Mutating a minibinder against a WGR domain-containing protein

The starting design is a helical minibinder of 80 residues that lays its first helix against a mostly helical patch of a WGR domain-containing protein. None of the binders here has been made or assayed, so every structure and outcome is a prediction.

The target, possibly one domain of the full protein: MRIISQDGMIDVPYEMIALHECDGKIRMNMAGDTGKGTVLAEYSTEAKARKAMEMLHEAYICFSAYKQMSKEQKKILVEVALENERKAIFGLFQFPADDEVEV

The starting binder: NLRPPTPSMLISHLKFLMDVYKEYGDDPAKIKEETLKFAKEQGVTVDESLPVIRELIKRVSGFPKVQAQFKEILKIVGGN

Here is the predicted structure of the unmutated complex.
Amino acid sequence: MRIISQDGMIDVPYEMIALHECDGKIRMNMAGDTGKGTVLAEYSTEAKARKAMEMLHEAYICFSAYKQMSKEQKKILVEVALENERKAIFGLFQFPADDEVEV
Amino acid sequence: NLRPPTPSMLISHLKFLMDVYKEYGDDPAKIKEETLKFAKEQGVTVDESLPVIRELIKRVSGFPKVQAQFKEILKIVGGN
Repeated sequence: MRIISQDGMIDVPYEMIALHECDGKIRMNMAGDTGKGTVLAEYSTEAKARKAMEMLHEAYICFSAYKQMSKEQKKILVEVALENERKAIFGLFQFPADDEVEV
Repeated sequence: NLRPPTPSMLISHLKFLMDVYKEYGDDPAKIKEETLKFAKEQGVTVDESLPVIRELIKRVSGFPKVQAQFKEILKIVGGN
């Protein structure tokens, strides 16, 4: 699954990064990187940052379940899914803007 | 007052219902057992899964064979 930063300028594979939240900032580190990490998103409150992390985990669960589906199951899902449900199965998640997160 | 299930709930339940019917379609006791195990893995009760199953039944009306399978599962796990 690809993670897109809040400003759209960074694109990273979810499976290859460690994510962490501190003081409303969501940062990533690549394997072996012990630095502070790269900011992927920044939120006005820690509660919003934690909600954004939950939204990311939800998207990953959707993508993981979709990948395990049979061809027939995928066909049915595409036909019956709402637009927001379809975004999750494409394997792209962009961190939402601060005003798009409600706690 | 029905709330729509989350995308992850819909996707996971769709996959589960098709899998359990394919594997155990002739075995209501096994369907009950597997549904309880699936609900536990999802962090919900079987009763909390029922609205998700009902929503999926509504959505798959264009697939009559699949809809019939899901209705049969609902009867088995939501009955009594």

On binder helix 1, Ile11 and Leu14 cover a hydrophobic surface formed by target Cys62, Ala65, Met69, Ile76 and Leu77. To either side, binder Ser8 hydrogen bonds to target Glu58, and binder Asp19 to target Gln73. From helix 3, binder Arg59 forms a salt bridge with target Glu85, while binder Phe63 and Val66 lean on target Ile76. Each round mutates the parent, meaning the best binder so far. Residues belong to the binder unless labelled as the target's.

Round 1 changes Thr6 to Arg and Pro7 to His, and predicted binding is about the same. In the loop before helix 1, Arg6 rests against target Glu58, which threonine only grazed. His7 keeps proline's contact with target Glu85, hydrogen bonds to its backbone and reaches target Cys62. The added contacts bring no net benefit, and the parent stays.

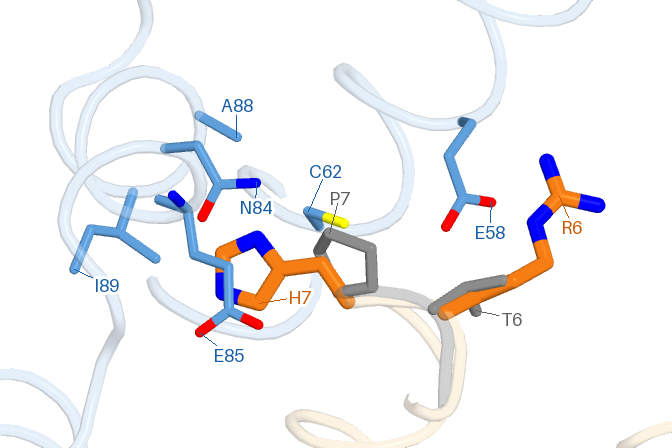
Pro7 to His and Thr6 to Arg, with old side chains in gray, new ones in orange, and target residues including Glu58, Cys62 and Glu85 in blue. These views use one predicted model apiece and draw its polar contacts as dashes; the text counts only contacts that most of the models share.

Round 2, Ile11 to Phe with Lys65 to Arg, is predicted to improve binding. The ring keeps target Cys62, Met69 and Leu77, gives up target Ala65, and extends to target Glu85 and Ile89, although Leu14 loses target Met69. Position 65 in helix 4 has no stable contact either way, so fuller coverage of the hydrophobic surface by Phe11 is the likely explanation. Both mutations carry forward.

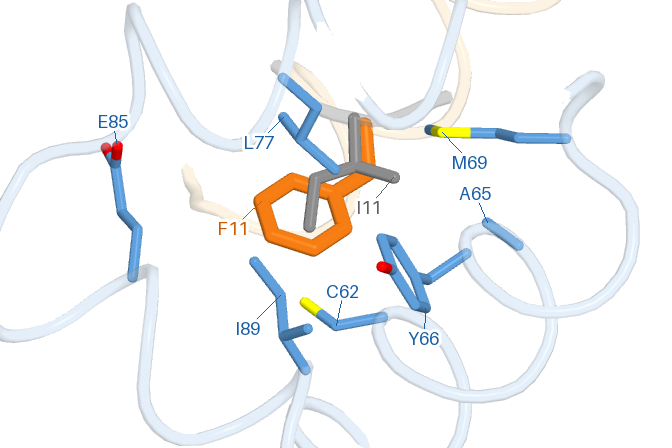
Ile11 to Phe among target Cys62, Met69, Leu77, Glu85 and Ile89.

Round 3 combines Pro7 to Ala, Phe11 to Trp and Arg59 to Lys, and the calculation disfavors it. Ala7 still touches target Glu85, and Trp11 trades target Met69 for target Tyr66. Lys59 stays against target Val80 but loses arginine's hydrogen bond to that backbone, its contact with target Leu82 and its salt bridge. Those losses may outweigh a new salt bridge from Arg65 to target Glu72.

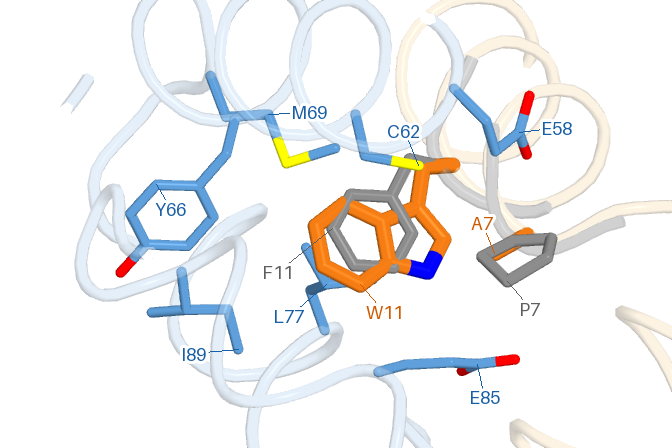
Phe11 to Trp and Pro7 to Ala, with target Cys62, Tyr66, Met69 and Glu85.

In round 4, Leu14 to Phe and Lys15 to Arg leave the design level with the parent by the score. Phe14 adds target Met69 and Gln73 to leucine's contacts with target Ile76 and Leu77, and Arg15 gains a hydrogen bond to target Gln68. Phe63 picks up target Val80, but Met18 and Val66 come away from target Ile76, so gains and losses may cancel. Neither mutation is kept.

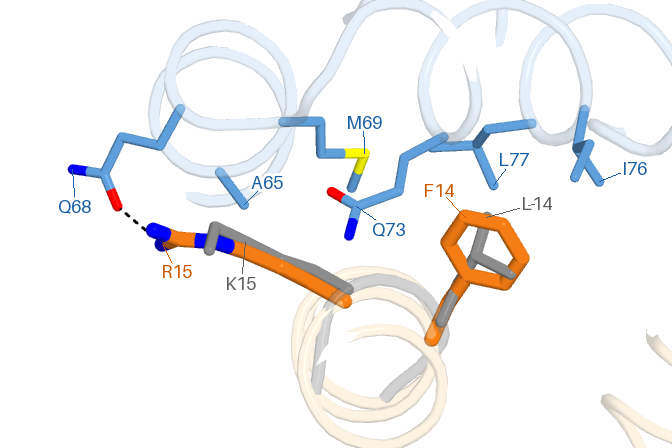
Leu14 to Phe and Lys15 to Arg beside target Gln68, Met69, Gln73 and Ile76.

Round 5 makes Ser8 to Asp, Phe11 to Leu and Leu14 to Tyr, giving a binder far less likely to bind, by the model. It cannot be placed reliably, so there are no new contacts to read. Plausibly, aspartate repels target Glu58, serine's former partner, while leucine underfills the ring's space and tyrosine brings a hydroxyl to a greasy surface.

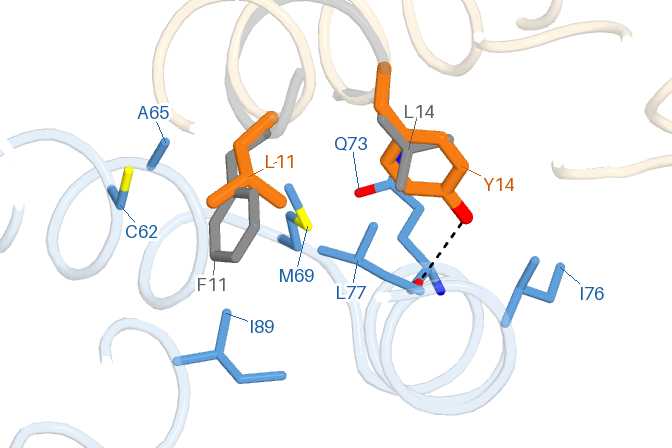
Phe11 to Leu and Leu14 to Tyr, with target Cys62, Met69, Ile76 and Leu77.

Round 6 tries Thr6 to Ile, Met18 to Phe and Val66 to Ala, which together are predicted to impair binding. Isoleucine cannot make the hydrogen bond that Thr6 offers target Glu58 in this parent. Phe18 lacks methionine's contact with target Glu72, and both Ala66 and Leu14 lose target Ile76. Any of these could contribute.

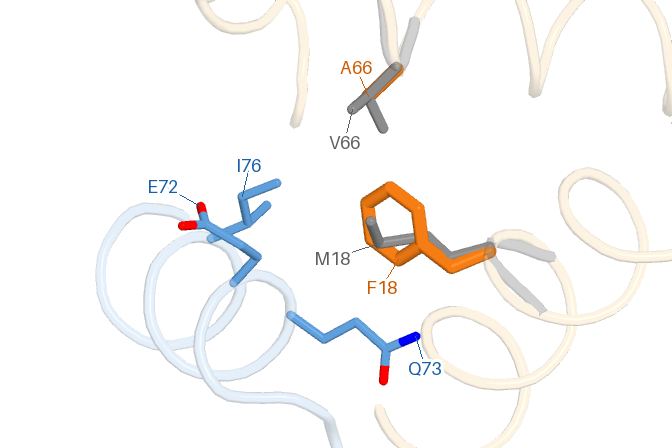
Met18 to Phe and Val66 to Ala near target Glu72, Gln73 and Ile76.

Round 7, Ser8 to Asn with Asp19 to Ser, is inferior by the score. Ser19 preserves the hydrogen bond to target Gln73, and the Lys15 backbone gains one there. Asn8 still touches target Ile61 but loses both the side-chain and backbone hydrogen bonds to target Glu58, suggesting that the larger residue unseats the start of the helix.

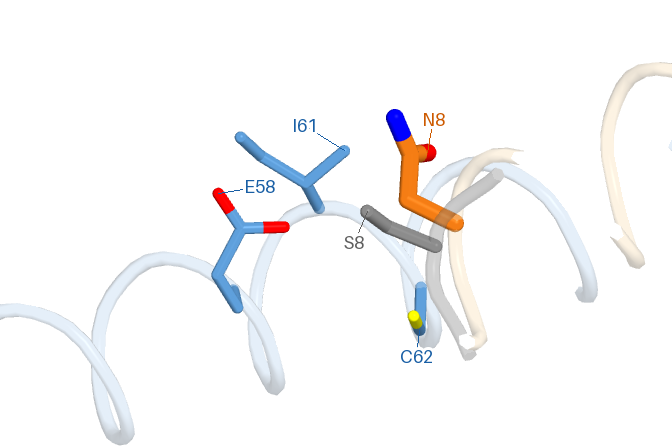
Ser8 to Asn beside target Glu58, Ile61 and Cys62.

Round 8 changes Pro7 to Gln and Met18 to Tyr and is disfavored by the calculation. Gln7 keeps target Glu85 and adds target Cys62. Tyr18 stays on target Gln73 and Ile76 and hydrogen bonds to target Glu72, which methionine simply touched. The contacts do not explain the decline.

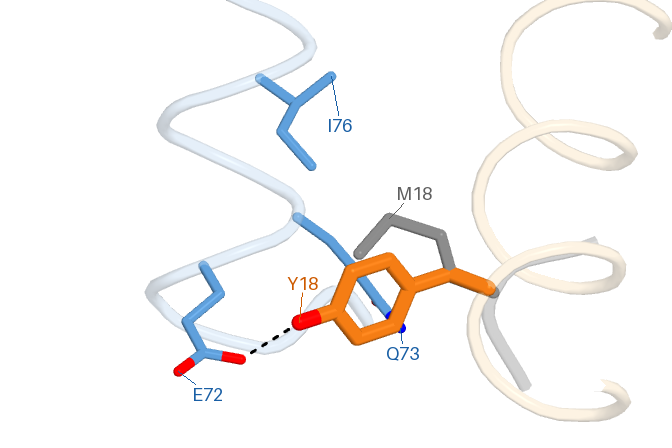
Met18 to Tyr with target Glu72, Gln73 and Ile76.

In round 9, Asp19 to Pro and Arg59 to Phe are predicted to impair binding severely. No dependable bound arrangement emerges. Proline probably distorts helix 1 and forfeits the hydrogen bond to target Gln73, while phenylalanine has no charge to pair with target Glu85.

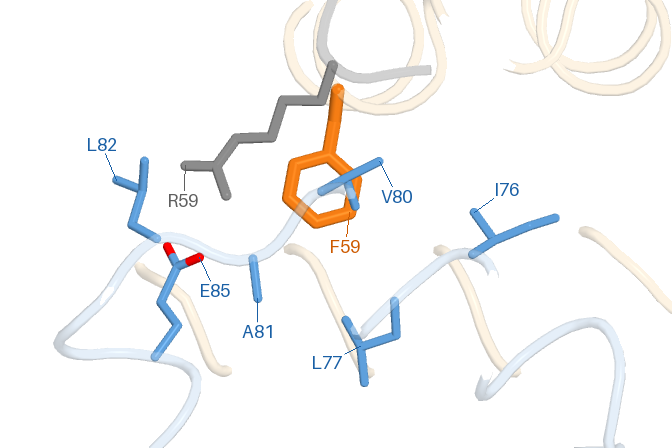
Arg59 to Phe, laid onto the parent's pose, near target Val80, Leu82 and Glu85.

Round 10 brings Asp19 to Glu, Arg59 to Lys and Val66 to Ala, and the model finds the result less likely to bind. Glu19 maintains the bond to target Gln73, but Ala66 only brushes target Ile76 and Lys15 leaves target Gln68. Lys59 again retains only target Val80. Positive charge alone seems a poor substitute for arginine's reach and its broad hydrogen-bonding group.

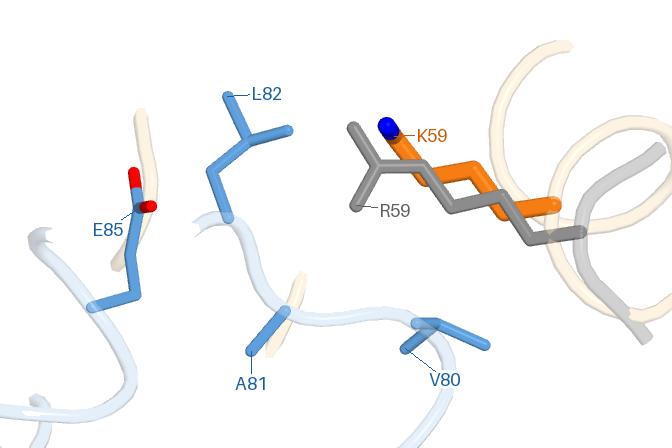
Arg59 to Lys beside target Val80, Ala81, Leu82 and Glu85.

Round 11 pairs Pro7 to Ser with Leu14 to Phe, and the calculation favors it. Ser7 adds a hydrogen bond to target Glu85 that proline could not donate. Phe14 spreads across target Met69, Gln73, Ile76 and Leu77, with the same shifts in its neighbors as in round 4. Since that round was neutral, either Ser7 helps here or Arg15 masked a benefit there. This design becomes the parent.

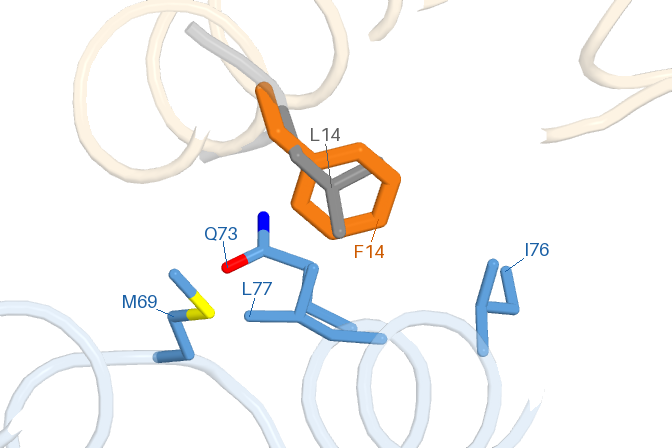
Leu14 to Phe against target Met69, Gln73, Ile76 and Leu77.

Round 12, with Phe11 to Leu, Phe14 to Gln and Arg59 to Leu, is far inferior by the score. The model cannot settle on a placement. Both rings on the hydrophobic surface and the charge facing target Glu85 disappear at once, so their shares of the damage cannot be separated.

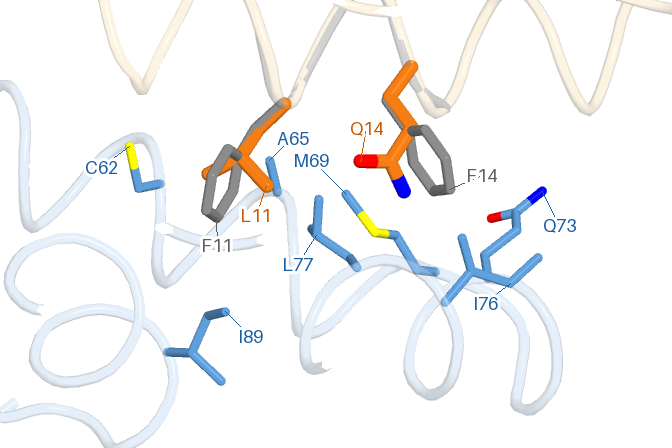
Phe11 to Leu and Phe14 to Gln, laid onto the parent's pose, with target Cys62, Met69, Ile76 and Leu77.

Round 13 introduces Phe11 to Ala, Met18 to His and Asp19 to His, and is strongly disfavored by the calculation. The bound geometry is again uncertain. Alanine would leave most of the ring's space empty, and the histidines may disturb the contacts that Met18 and Asp19 made with target Gln73.

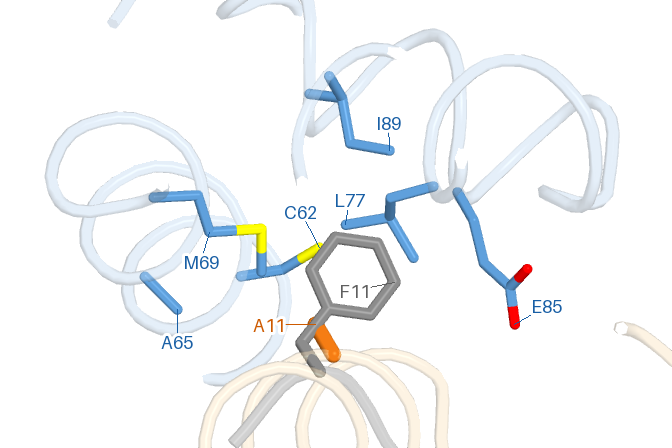
Phe11 to Ala among target Cys62, Met69, Leu77 and Ile89.

In round 14, Phe11 to Gln and Phe14 to Tyr make the design much less likely to bind, by the model. There is no trustworthy complex to inspect, but only the two ring positions change, which points to their importance as a pair. Burying an amide and a hydroxyl near target Met69 and Leu77 probably strips them of water with little in return.

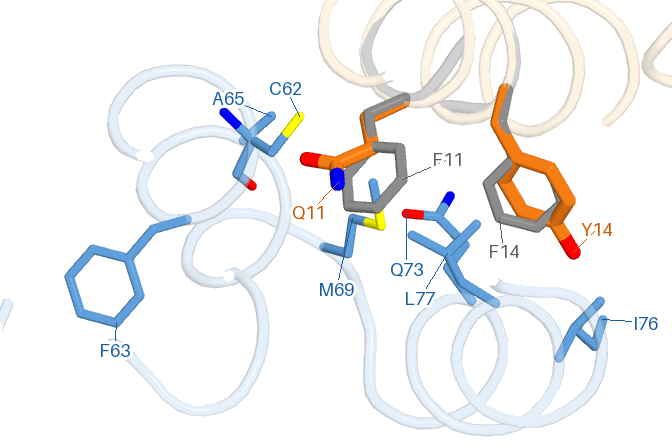
Phe11 to Gln and Phe14 to Tyr, laid onto the parent's pose, near target Cys62, Met69, Gln73 and Leu77.

Round 15 combines Ser8 to Ala, Ser12 to Ile and Phe63 to His, and is superior by the score. Ala8 gives up the side-chain hydrogen bond to target Glu58 but keeps the backbone one and nestles against target Glu58 and Ile61. Ile12 also reaches target Ile61, where serine had no lasting contact. In the loop after helix 3, His63 keeps target Ile76, loses target Val80 and hydrogen bonds to target Glu79, plausibly suiting that acid better than a phenyl ring does. No mutation is isolated, and all three pass into the new parent.

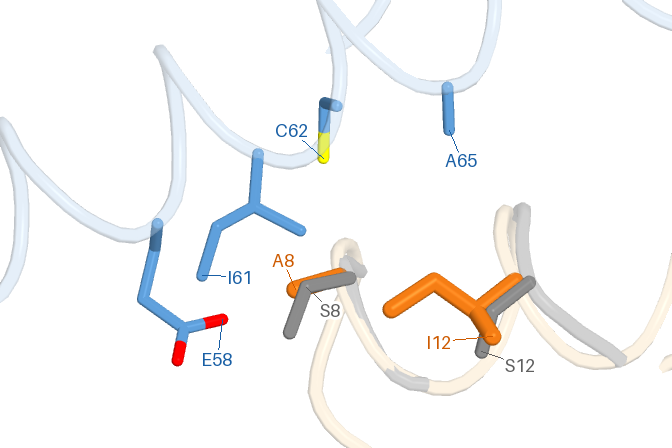
Ser8 to Ala and Ser12 to Ile with target Glu58, Ile61, Cys62 and Ala65.

Round 16 changes Lys32 to Leu and Lys40 to Glu, with essentially no predicted effect on binding. Both sit in helix 2 and engage the target neither before nor after, so the parent stands.

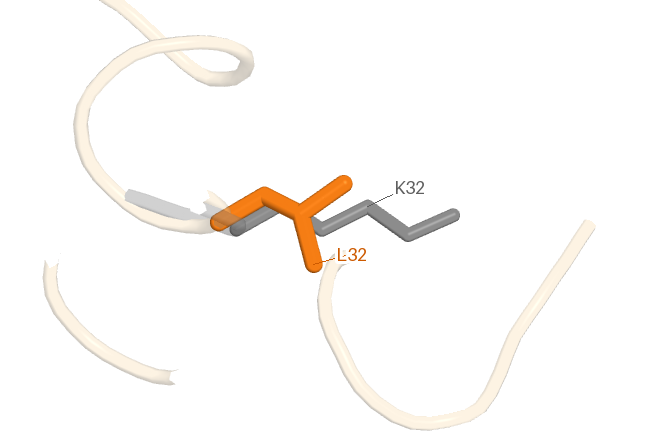
Lys32 to Leu, with no target residue close enough to draw.

In round 17, Lys32 to Leu and Arg54 to Lys are neither favored nor disfavored by the calculation. Position 54 in helix 3, like position 32, makes no persistent contact with either side chain, and the mutations are dropped.

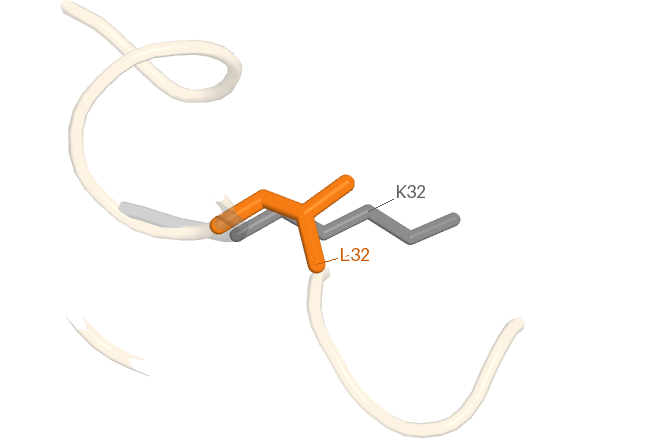
Lys32 to Leu, with the target too distant to appear.

Round 18, Gln67 to Lys with Lys75 to Glu, roughly ties the parent by the score. These helix 4 positions stay off the interface. Arg59 regains a hydrogen bond to the backbone of target Val80, without evident benefit, and the parent is unchanged.

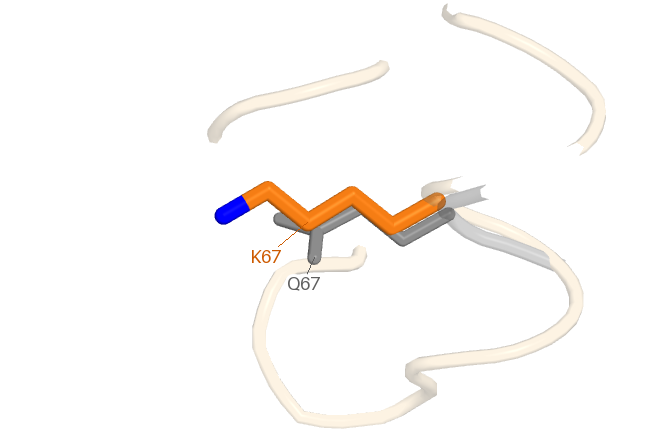
Gln67 to Lys, with no target residue within drawing range.

Round 19 makes Phe11 to Leu and Met18 to Tyr, and is predicted to impair binding greatly. Leu11 holds target Cys62, Met69 and Leu77 but falls short of target Glu85 and Ile89. Tyr18 keeps target Gln73 and adds a hydrogen bond to target Glu72. Losing the ring's reach is a likely cause, though Tyr18 also appeared in the disfavored round 8 and may share the blame.

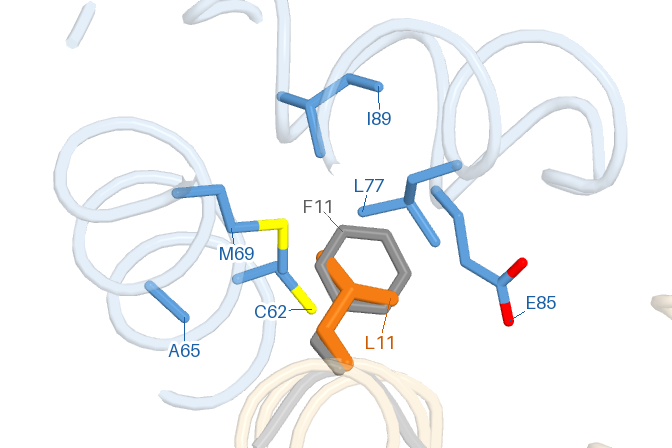
Phe11 to Leu among target Cys62, Met69, Leu77, Glu85 and Ile89.

The best design overall comes from round 15 and is far superior to the start by the score. It carries Pro7 to Ser, Ser8 to Ala, Ile11 to Phe, Ser12 to Ile, Leu14 to Phe, Phe63 to His and Lys65 to Arg, and its interface is predicted with confidence.

Its sequence: NLRPPTSAMLFIHFKFLMDVYKEYGDDPAKIKEETLKFAKEQGVTVDESLPVIRELIKRVSGHPRVQAQFKEILKIVGGN

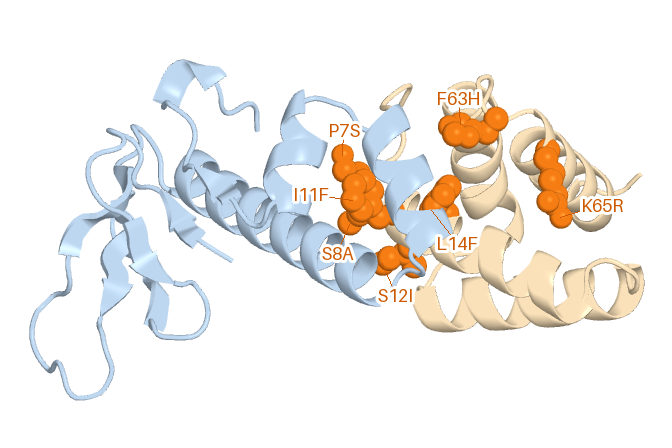
The final complex, with the target in pale blue, the binder in pale orange and side chains that differ from the start as orange spheres.

For this target, the predictions favor a hydrophobic center on helix 1: phenylalanine at 11 spanning target Cys62, Met69, Leu77 and Ile89, and phenylalanine at 14 over target Met69, Ile76 and Leu77, where leucine is also workable. Beside them, they favor a small residue at 8 that preserves the backbone hydrogen bond to target Glu58, together with isoleucine at 12 against target Ile61. Around the rim, the preferred design supplies polar partners: Arg59 and Ser7 for target Glu85, Thr6 for target Glu58, His63 for target Glu79 and Asp19 for target Gln73.

The things to avoid are inferred from combined mutations. Disfavored designs carry leucine, alanine, glutamine or tryptophan at 11, a polar group at 14, aspartate or asparagine at 8, an aromatic ring at 18, proline at 19, alanine at 66, or a replacement for Arg59, even lysine. The changes tried solely away from the interface make little predicted difference.